# Mutating a minibinder against a Methanolobus DUF2240 protein

The target is a DUF2240 family protein from Methanolobus.

Target sequence: MDELMLVAATPFKRNNKKSLSIKDFEFVLSFDMKWMAPDAASKIRDKAIGAHLLKFEGAELIPAFDISKIEIPHGFKPSGSLFQERSIIEDIIAMIVASCGKNTKDTIVMINKKQEELGDLVDIEVAGLLVAREIGCNIDSIYDRVFDKVFRTGEKST

Starting binder sequence: SYEEIYEKYKGMTKEELKKELEELLEELKKNGADEKIIKGVETLLELFGEFEKQDYQFYYFLMVIVIAKAQ

Backbone model:
Amino acid sequence: MDELMLVAATPFKRNNKKSLSIKDFEFVLSFDMKWMAPDAASKIRDKAIGAHLLKFEGAELIPAFDISKIEIPHGFKPSGSLFQERSIIEDIIAMIVASCGKNTKDTIVMINKKQEELGDLVDIEVAGLLVAREIGCNIDSIYDRVFDKVFRTGEKST
Amino acid sequence: SYEEIYEKYKGMTKEELKKELEELLEELKKNGADEKIIKGVETLLELFGEFEKQDYQFYYFLMVIVIAKAQ
């Protein structure tokens, strides 16, 4: 059972909703469940997005999998290893915010719009890179990380 | 796979890539493909102006992803 998948499903199952605001998603993980600090909840959100477990619909989050099939084991708590990985999408968002002065919420909307313009066919990290490039950000330092995640990981299955 | 698609297209000029994408788009429309797939390919074609901004490696990467999903 994928630990990140269980964590990502919990806010939606607890609220019995198909979509949640960023604030509500993070609130469940941090204050309701007491699993993590608020800034860690933001990082888990980004990690789940990068792993294709969450996606944006407008400014809200939706699961990219059928949460009705997910049962949270009794006594489940995320392990500390879940928090060790930096999120690529978080770095992309931070770069855009720093470069163009837009806040995180507006940046996410821009990235989601770009992903929708591409028919939802590309990963959010790829859409984020495209937005950053169009704004004029220097994406060289992050490009290789996105390429490796999407291209090399995608080759592993065959 | 992404690598198979990448290898197919990596030697093409910008003009050859555009022609290939236009042919793909026409086939998708004739076969009644999902509107989201058609939209993705149309948007990719519209982005050719960004390609001329010296980011053809990124455009190529984007193209591979979209084509893989379109097939």

All complexes here are computer models, and the binding outcomes are predictions drawn from them rather than measurements.

## Step 1: D55E, Q57E, L62V

Together, binder mutations D55E, Q57E and L62V are predicted to be helpful. Loop residue 55 keeps its salt bridge to target R133, and position 57 on helix 4 still rests on target Y143. Where L62 only grazed a hydrophobic patch, V62 settles against target L130. Binder E50 also gains a salt bridge to R133. Better charge pairing or packing could explain the gain, though no single mutation can be credited. All three enter the working design.

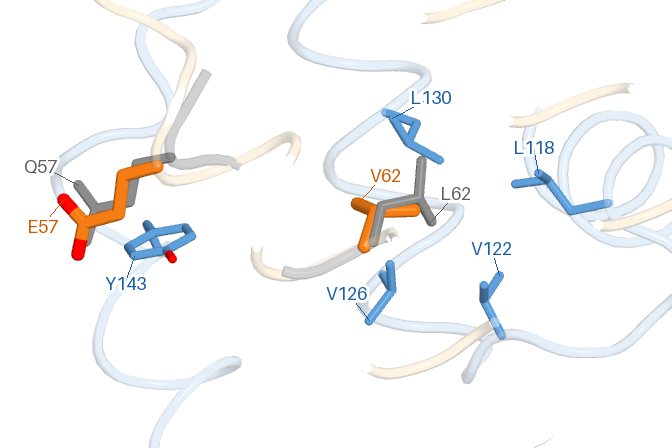
L62V and Q57E near target L118, V122, V126, L130 and Y143, with old side chains in gray, new ones in orange and target residues in blue. Each close-up shows one of several predicted models, with close polar atoms joined by dashes; a bond that most other predictions lack is treated as absent in the text.

## Step 2: L47F

L47F is predicted to be harmful. On helix 3, leucine only brushed target L118 and E134, whereas phenylalanine lies against target K114, L118 and L130. Binder F51 loses its own contact with L130, so the new ring may be displacing a useful neighbor. L47 stays.

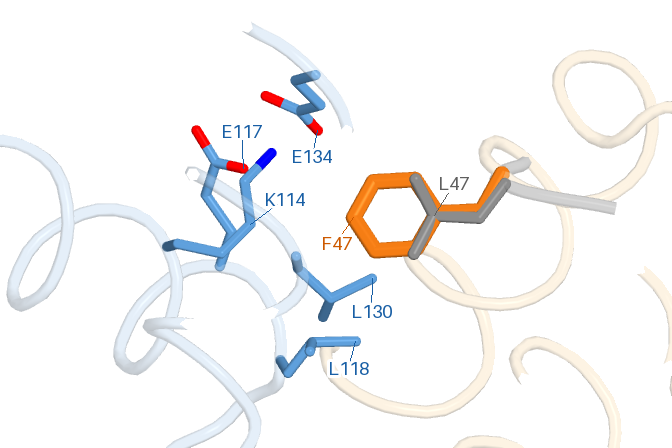
L47F with target K114, E117, L118, L130 and E134.

## Step 3: E3W, Y6W, K39N

The prediction for E3W, Y6W and K39N is that they are helpful. E3 on helix 1 sat close to the like charge of target E155, while W3 lies on target F147 and F151. W6 adds F147 to the F151 contact that tyrosine made. On helix 3, N39 largely gives up the lysine's contact with target E117.

Covering aromatic surface and relieving repulsion plausibly outweigh that loss. The working design takes all three.

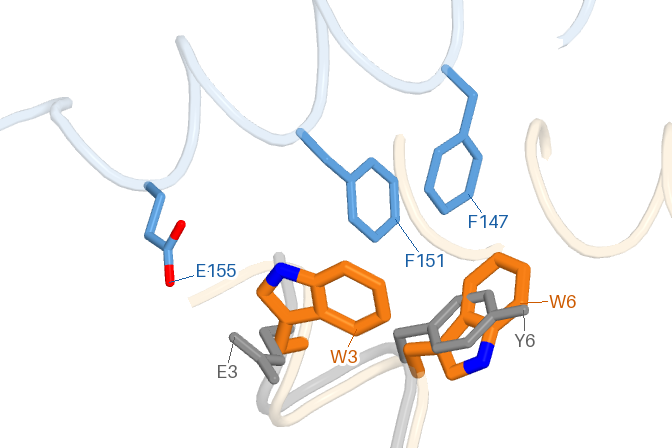
E3W and Y6W with target F147, F151 and E155.

## Step 4: D34E, I65Q, K69E

D34E, I65Q and K69E are predicted to be harmful as a set. Loop position 34 has no lasting target contact either way. On helix 4, I65 packed against target V122 and V150; glutamine lets go of V150 and hydrogen-bonds to target D123. E69 still touches target L121 but loses the lysine's salt bridge to D123. The new hydrogen bonds may not repay these losses, and the set is dropped.

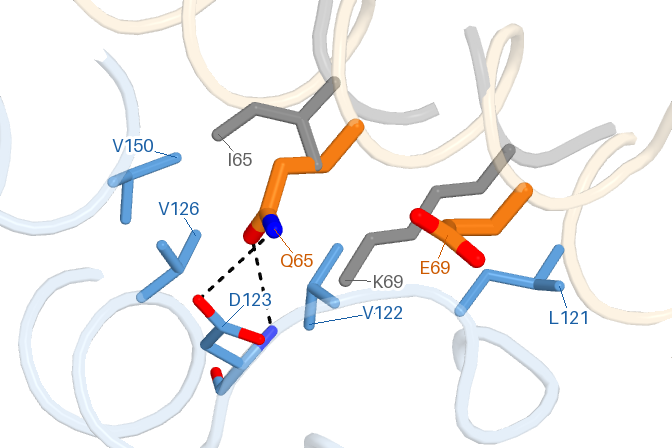
I65Q and K69E with target L121, V122, D123, V126 and V150.

## Step 5: Y2V, V41T, K69Q

Combining Y2V, V41T and K69Q is predicted to be very harmful. Binder Y2 covered target V150, F151 and G154, V41 skimmed target L121, and K69 paired with target D123. The mutant cannot be placed reliably on the target, so its contacts are unknown. Losing the ring at position 2 is one possible cause. None is kept.

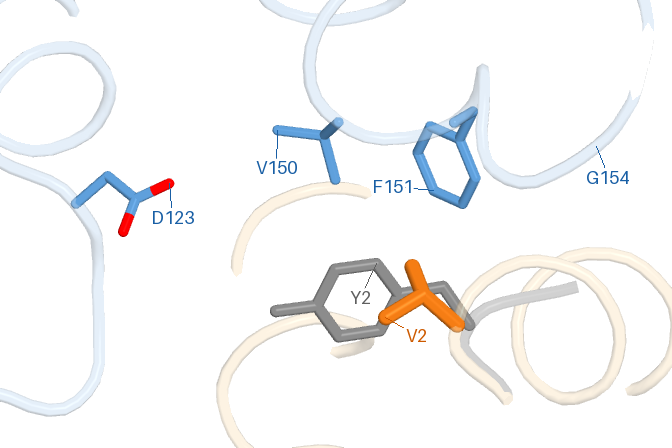
Y2V with target D123, V150, F151 and G154.

## Step 6: W6Y, E57L, F61R

W6Y, E57L and F61R come out as very harmful in the prediction. Binder F61, on helix 4, nestled among target V126, Y143, V146, F147, V150 and F151. Arginine retains only F147 of these and forms a salt bridge with target D144. Y6 loses F147, and position 57 just grazes Y143 before and after. An ion pair is probably poor compensation for vacating a hydrophobic pocket. The working design stands.

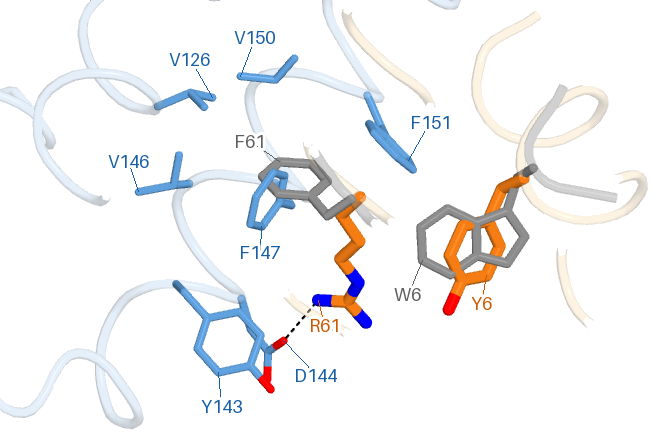
F61R and W6Y with target V126, Y143, D144, V146, F147, V150 and F151.

## Step 7: Y59F

Removing a hydroxyl through Y59F is predicted to be harmful. Neither residue at this helix 4 position makes steady contact with the target, so the contacts offer no explanation. Tyrosine is retained.

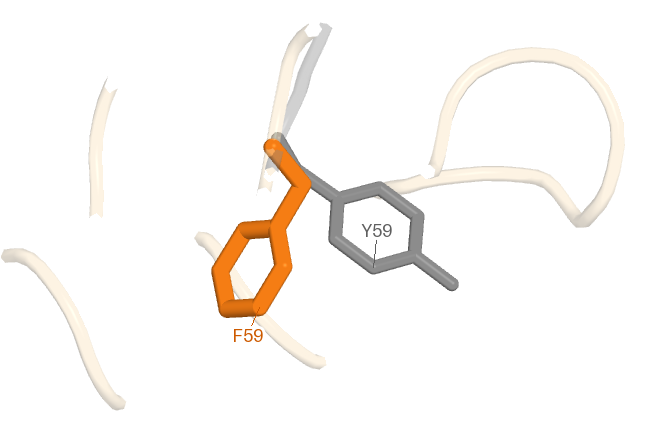
Y59F, with no target residue close enough to draw.

## Step 8: L47Q, F58I, I65M

L47Q, F58I and I65M are jointly predicted to be very harmful. Q47 gives up the leucine's packing on target L118. On helix 4, F58 spanned target L129, L130, R133, I139 and Y143, and the smaller isoleucine no longer reaches L129. M65 adds target D123 and V126 to the V122 and V150 contacts of I65. Thinner hydrophobic coverage at 47 and 58 may outweigh that extra reach. All three are discarded.

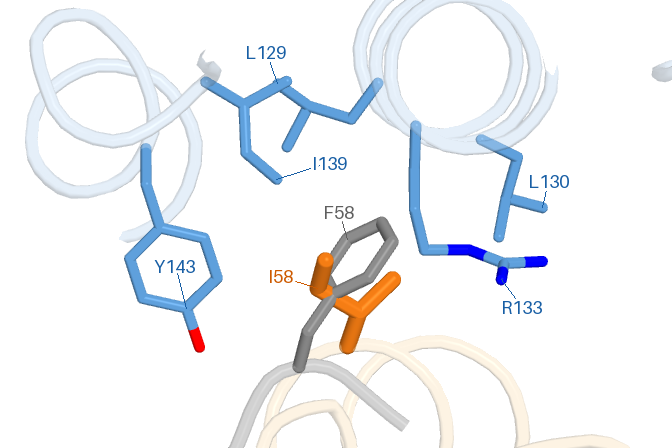
F58I with target L129, L130, R133, I139 and Y143.

## Step 9: L24F

L24F is predicted to be helpful. Position 24, on helix 2, has no steady target contact as either residue. Elsewhere, binder I65 gains target F151 and binder A70 gains target L121. The larger side chain may adjust how the binder's helices pack and so seat helix 4 better. F24 joins the working design.

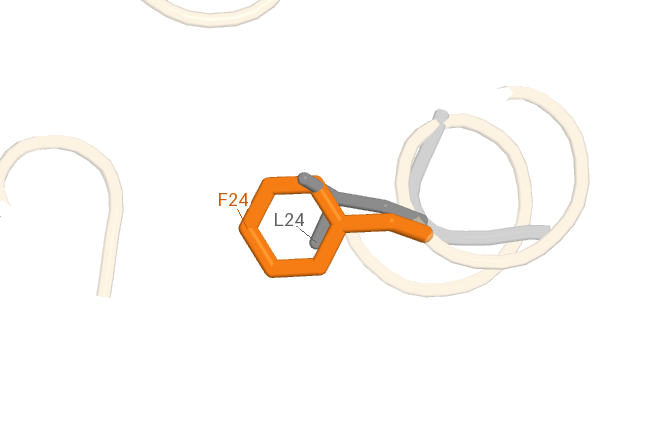
L24F, with no target residue near enough to show.

## Step 10: I37T

I37T is predicted to be harmless, leaving binding about the same. Isoleucine on helix 3 leaned on target L121, which threonine hardly reaches. This contact seems to matter little, perhaps because helix 4 also covers L121. With nothing gained, I37 stays.

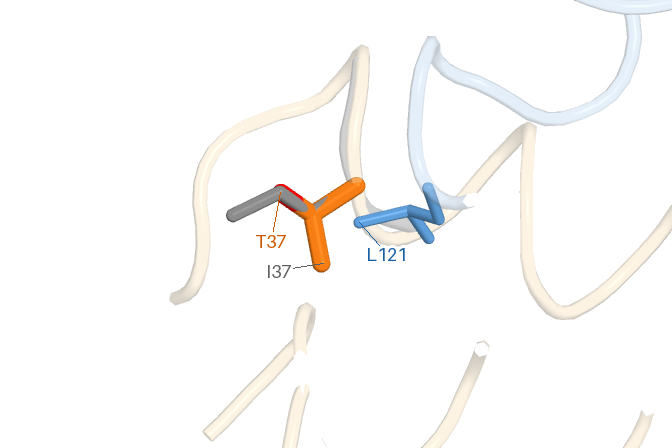
I37T beside target L121.

## Step 11: Y2V, K36T, G40W

For Y2V, K36T and G40W, the predicted effect is very harmful. No dependable bound arrangement emerges, so only the old contacts can guide interpretation. Binder Y2 lay on target V150, F151 and G154, K36 formed a salt bridge with target D120, and G40 sat just off target E117, L118, G119 and L121, where tryptophan may not fit. Y2V is shared with step 5, which casts suspicion on it without isolating it. The set is rejected.

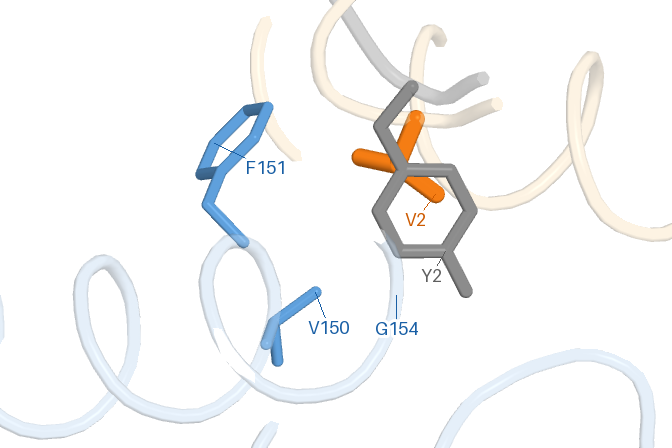
Y2V with target V150, F151 and G154.

## Step 12: I65Q

On its own, I65Q is predicted to be harmful. Glutamine keeps target V122 and hydrogen-bonds to the side chain and backbone of target D123, but abandons the isoleucine's contacts with target V150 and F151. In this setting, hydrophobic packing appears to be worth more than the polar bonds. I65 remains.

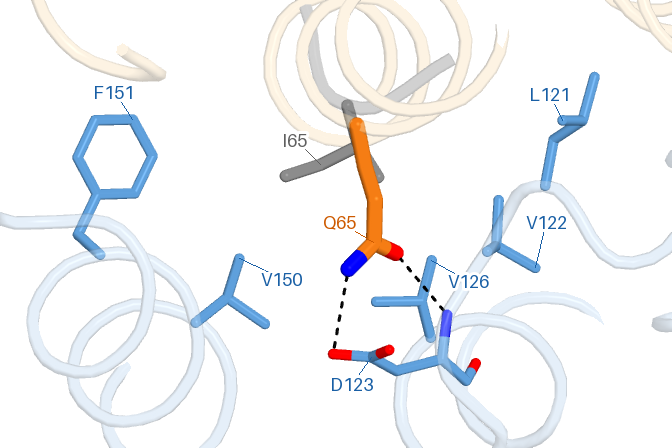
I65Q with target L121, V122, D123, V126, V150 and F151.

## Step 13: W3Y

The models predict W3Y to be harmless, with little change either way. Tyrosine stays on target F151 and trades target F147 for E155. Either uncharged aromatic seems adequate here, possibly because binder W6 and F61 also cover F147. The working design keeps W3.

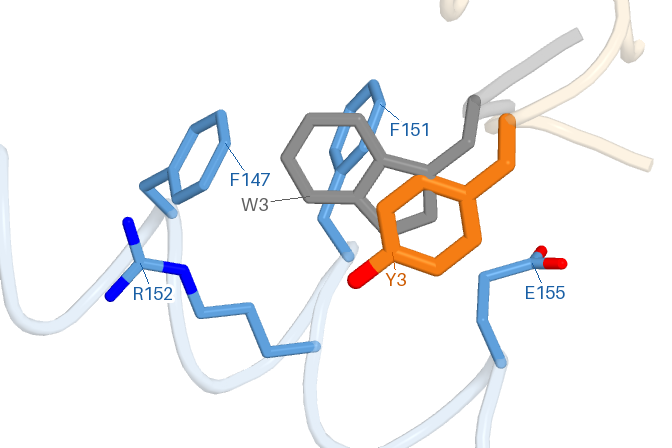
W3Y with target F147, F151, R152 and E155.

## Step 14: Y2K, E57G, F58I

Y2K, E57G and F58I together are predicted to be very harmful. K2 keeps target V150 and F151 but loses G154. G57 all but loses target Y143, and glycine may also loosen helix 4. I58 holds target I139 and Y143 while releasing L129, L130 and R133. The loss of two aromatic rings is a likely contributor, though the blame cannot be divided. Nothing is carried forward.

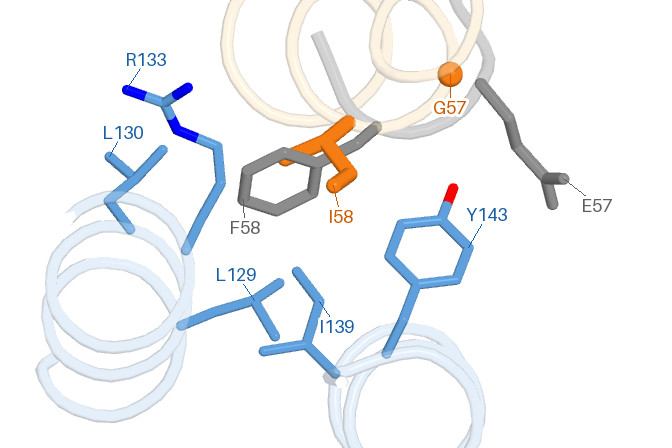
F58I and E57G with target L129, L130, R133, I139 and Y143.

## Step 15: E50T, I65Q, K69E

E50T, I65Q and K69E are predicted to be harmless overall, with no clear gain. E50 on helix 3 made a backbone hydrogen bond with target R133 but sat near the like charge of target E134. T50 hydrogen-bonds to R133 without that repulsion. Q65 again swaps target V150 and F151 for hydrogen bonds to D123, and E69 loses the D123 salt bridge.

Since I65Q alone is predicted to be harmful, its companions apparently compensate, perhaps through the charge relief at 50. The working design is unchanged.

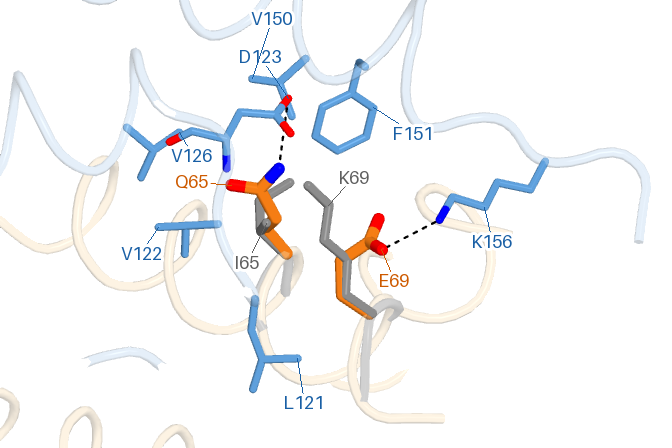
I65Q and K69E with target L121, V122, D123, V126, V150, F151 and K156.

## Step 16: A68Q

A68Q is predicted to be harmful. Alanine on helix 4 had no steady target contact, and glutamine only brushes target T158. Farther away, binder E55 loses packing against target R133, and binder E50 exchanges its backbone hydrogen bond with R133 for a salt bridge. These mixed shifts give no clear cause. A68 is kept.

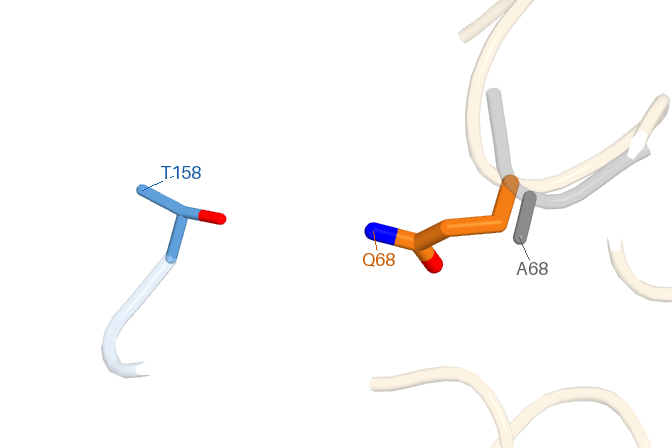
A68Q beside target T158.

## Step 17: E55D, F58W, K69T

The trio E55D, F58W and K69T is predicted to be very harmful. D55 preserves the salt bridge to target R133. W58 gains target V126 but loses R133, while binder F51 comes off target L130. T69 replaces the salt bridge to target D123 with a hydrogen bond to the backbone of target L121. Read alongside the isoleucine variants, this suggests that phenylalanine's size and shape suit position 58. All three are dropped.

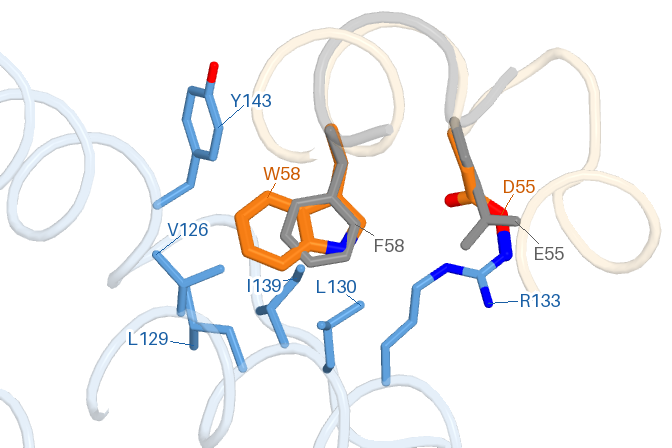
F58W and E55D with target V126, L129, L130, R133, I139 and Y143.

## Step 18: F61G

Taken alone, F61G is predicted to be very harmful. The ring filled the space among target V126, Y143, V146, F147, V150 and F151, whereas glycine scarcely touches F147 and F151. Binder W6 also loses F147. An emptied hydrophobic pocket would explain both this result and the arginine variant, though glycine may weaken the helix too. F61 stays.

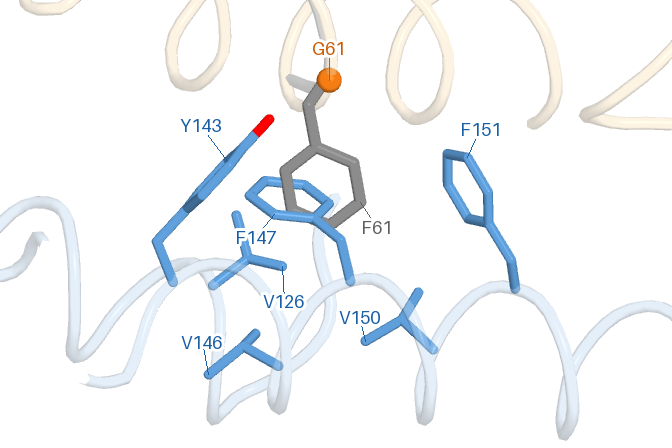
F61G with target V126, Y143, V146, F147, V150 and F151.

## Step 19: W6F, F51L, E55K

Applied together, W6F, F51L and E55K are predicted to be very harmful. F6 keeps the tryptophan's contacts with target F147 and F151. In the loop before helix 4, L51 loses the phenylalanine's hold on target L130 and R133, and K55 breaks the salt bridge, bringing a positive charge near R133. The loop mutations therefore look the likelier cause. The set is not kept.

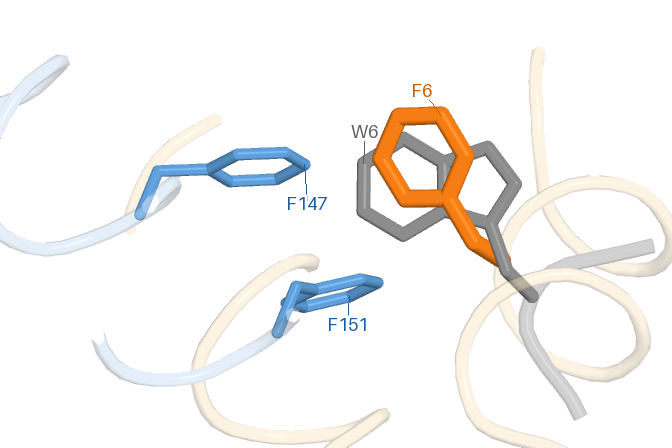
W6F with target F147 and F151.

## The final design

The best design is the working design from step 9, carrying E3W, Y6W, L24F, K39N, D55E, Q57E and L62V. It is predicted to bind far better than the starting binder, and its interface is modeled with confidence.

Final binder sequence: SYWEIWEKYKGMTKEELKKELEEFLEELKKNGADEKIINGVETLLELFGEFEKQEYEFYYFVMVIVIAKAQ

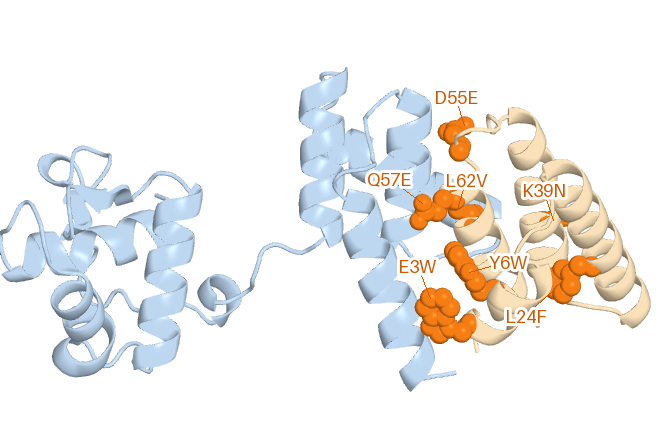
The final complex, with the target in pale blue, the binder in pale orange and side chains that differ from the start as orange spheres.

## What this target wants

The predictions favor a hydrophobic center on binder helix 4. F61, in the pocket lined by target V126, Y143, V146, F147, V150 and F151, has the strongest support. F58 beside it and I65 over target V122, V150 and F151 are also favored, although position 58 was only changed in combinations and glutamine at 65 is tolerated in one of them.

On helix 1, the models prefer aromatics against target F147, V150 and F151: tyrosine at 2, tryptophan or tyrosine at 3, and tryptophan at 6, with the evidence for 2 and 6 coming from grouped mutations. Around target R133, they favor binder F51 and an acidic residue at 55. At the other edge, binder K36 and K69 pair with target D120 and D123, though the latter pair can be lost in some combinations. Away from the interface, F24 and Y59 are preferred.

The predictions argue against emptying or charging the pocket at 61, shrinking or enlarging F58, placing a positive residue at 55, and putting phenylalanine at 47 or glutamine at 68. Added polar bonds generally do not make up for lost hydrophobic packing in these models.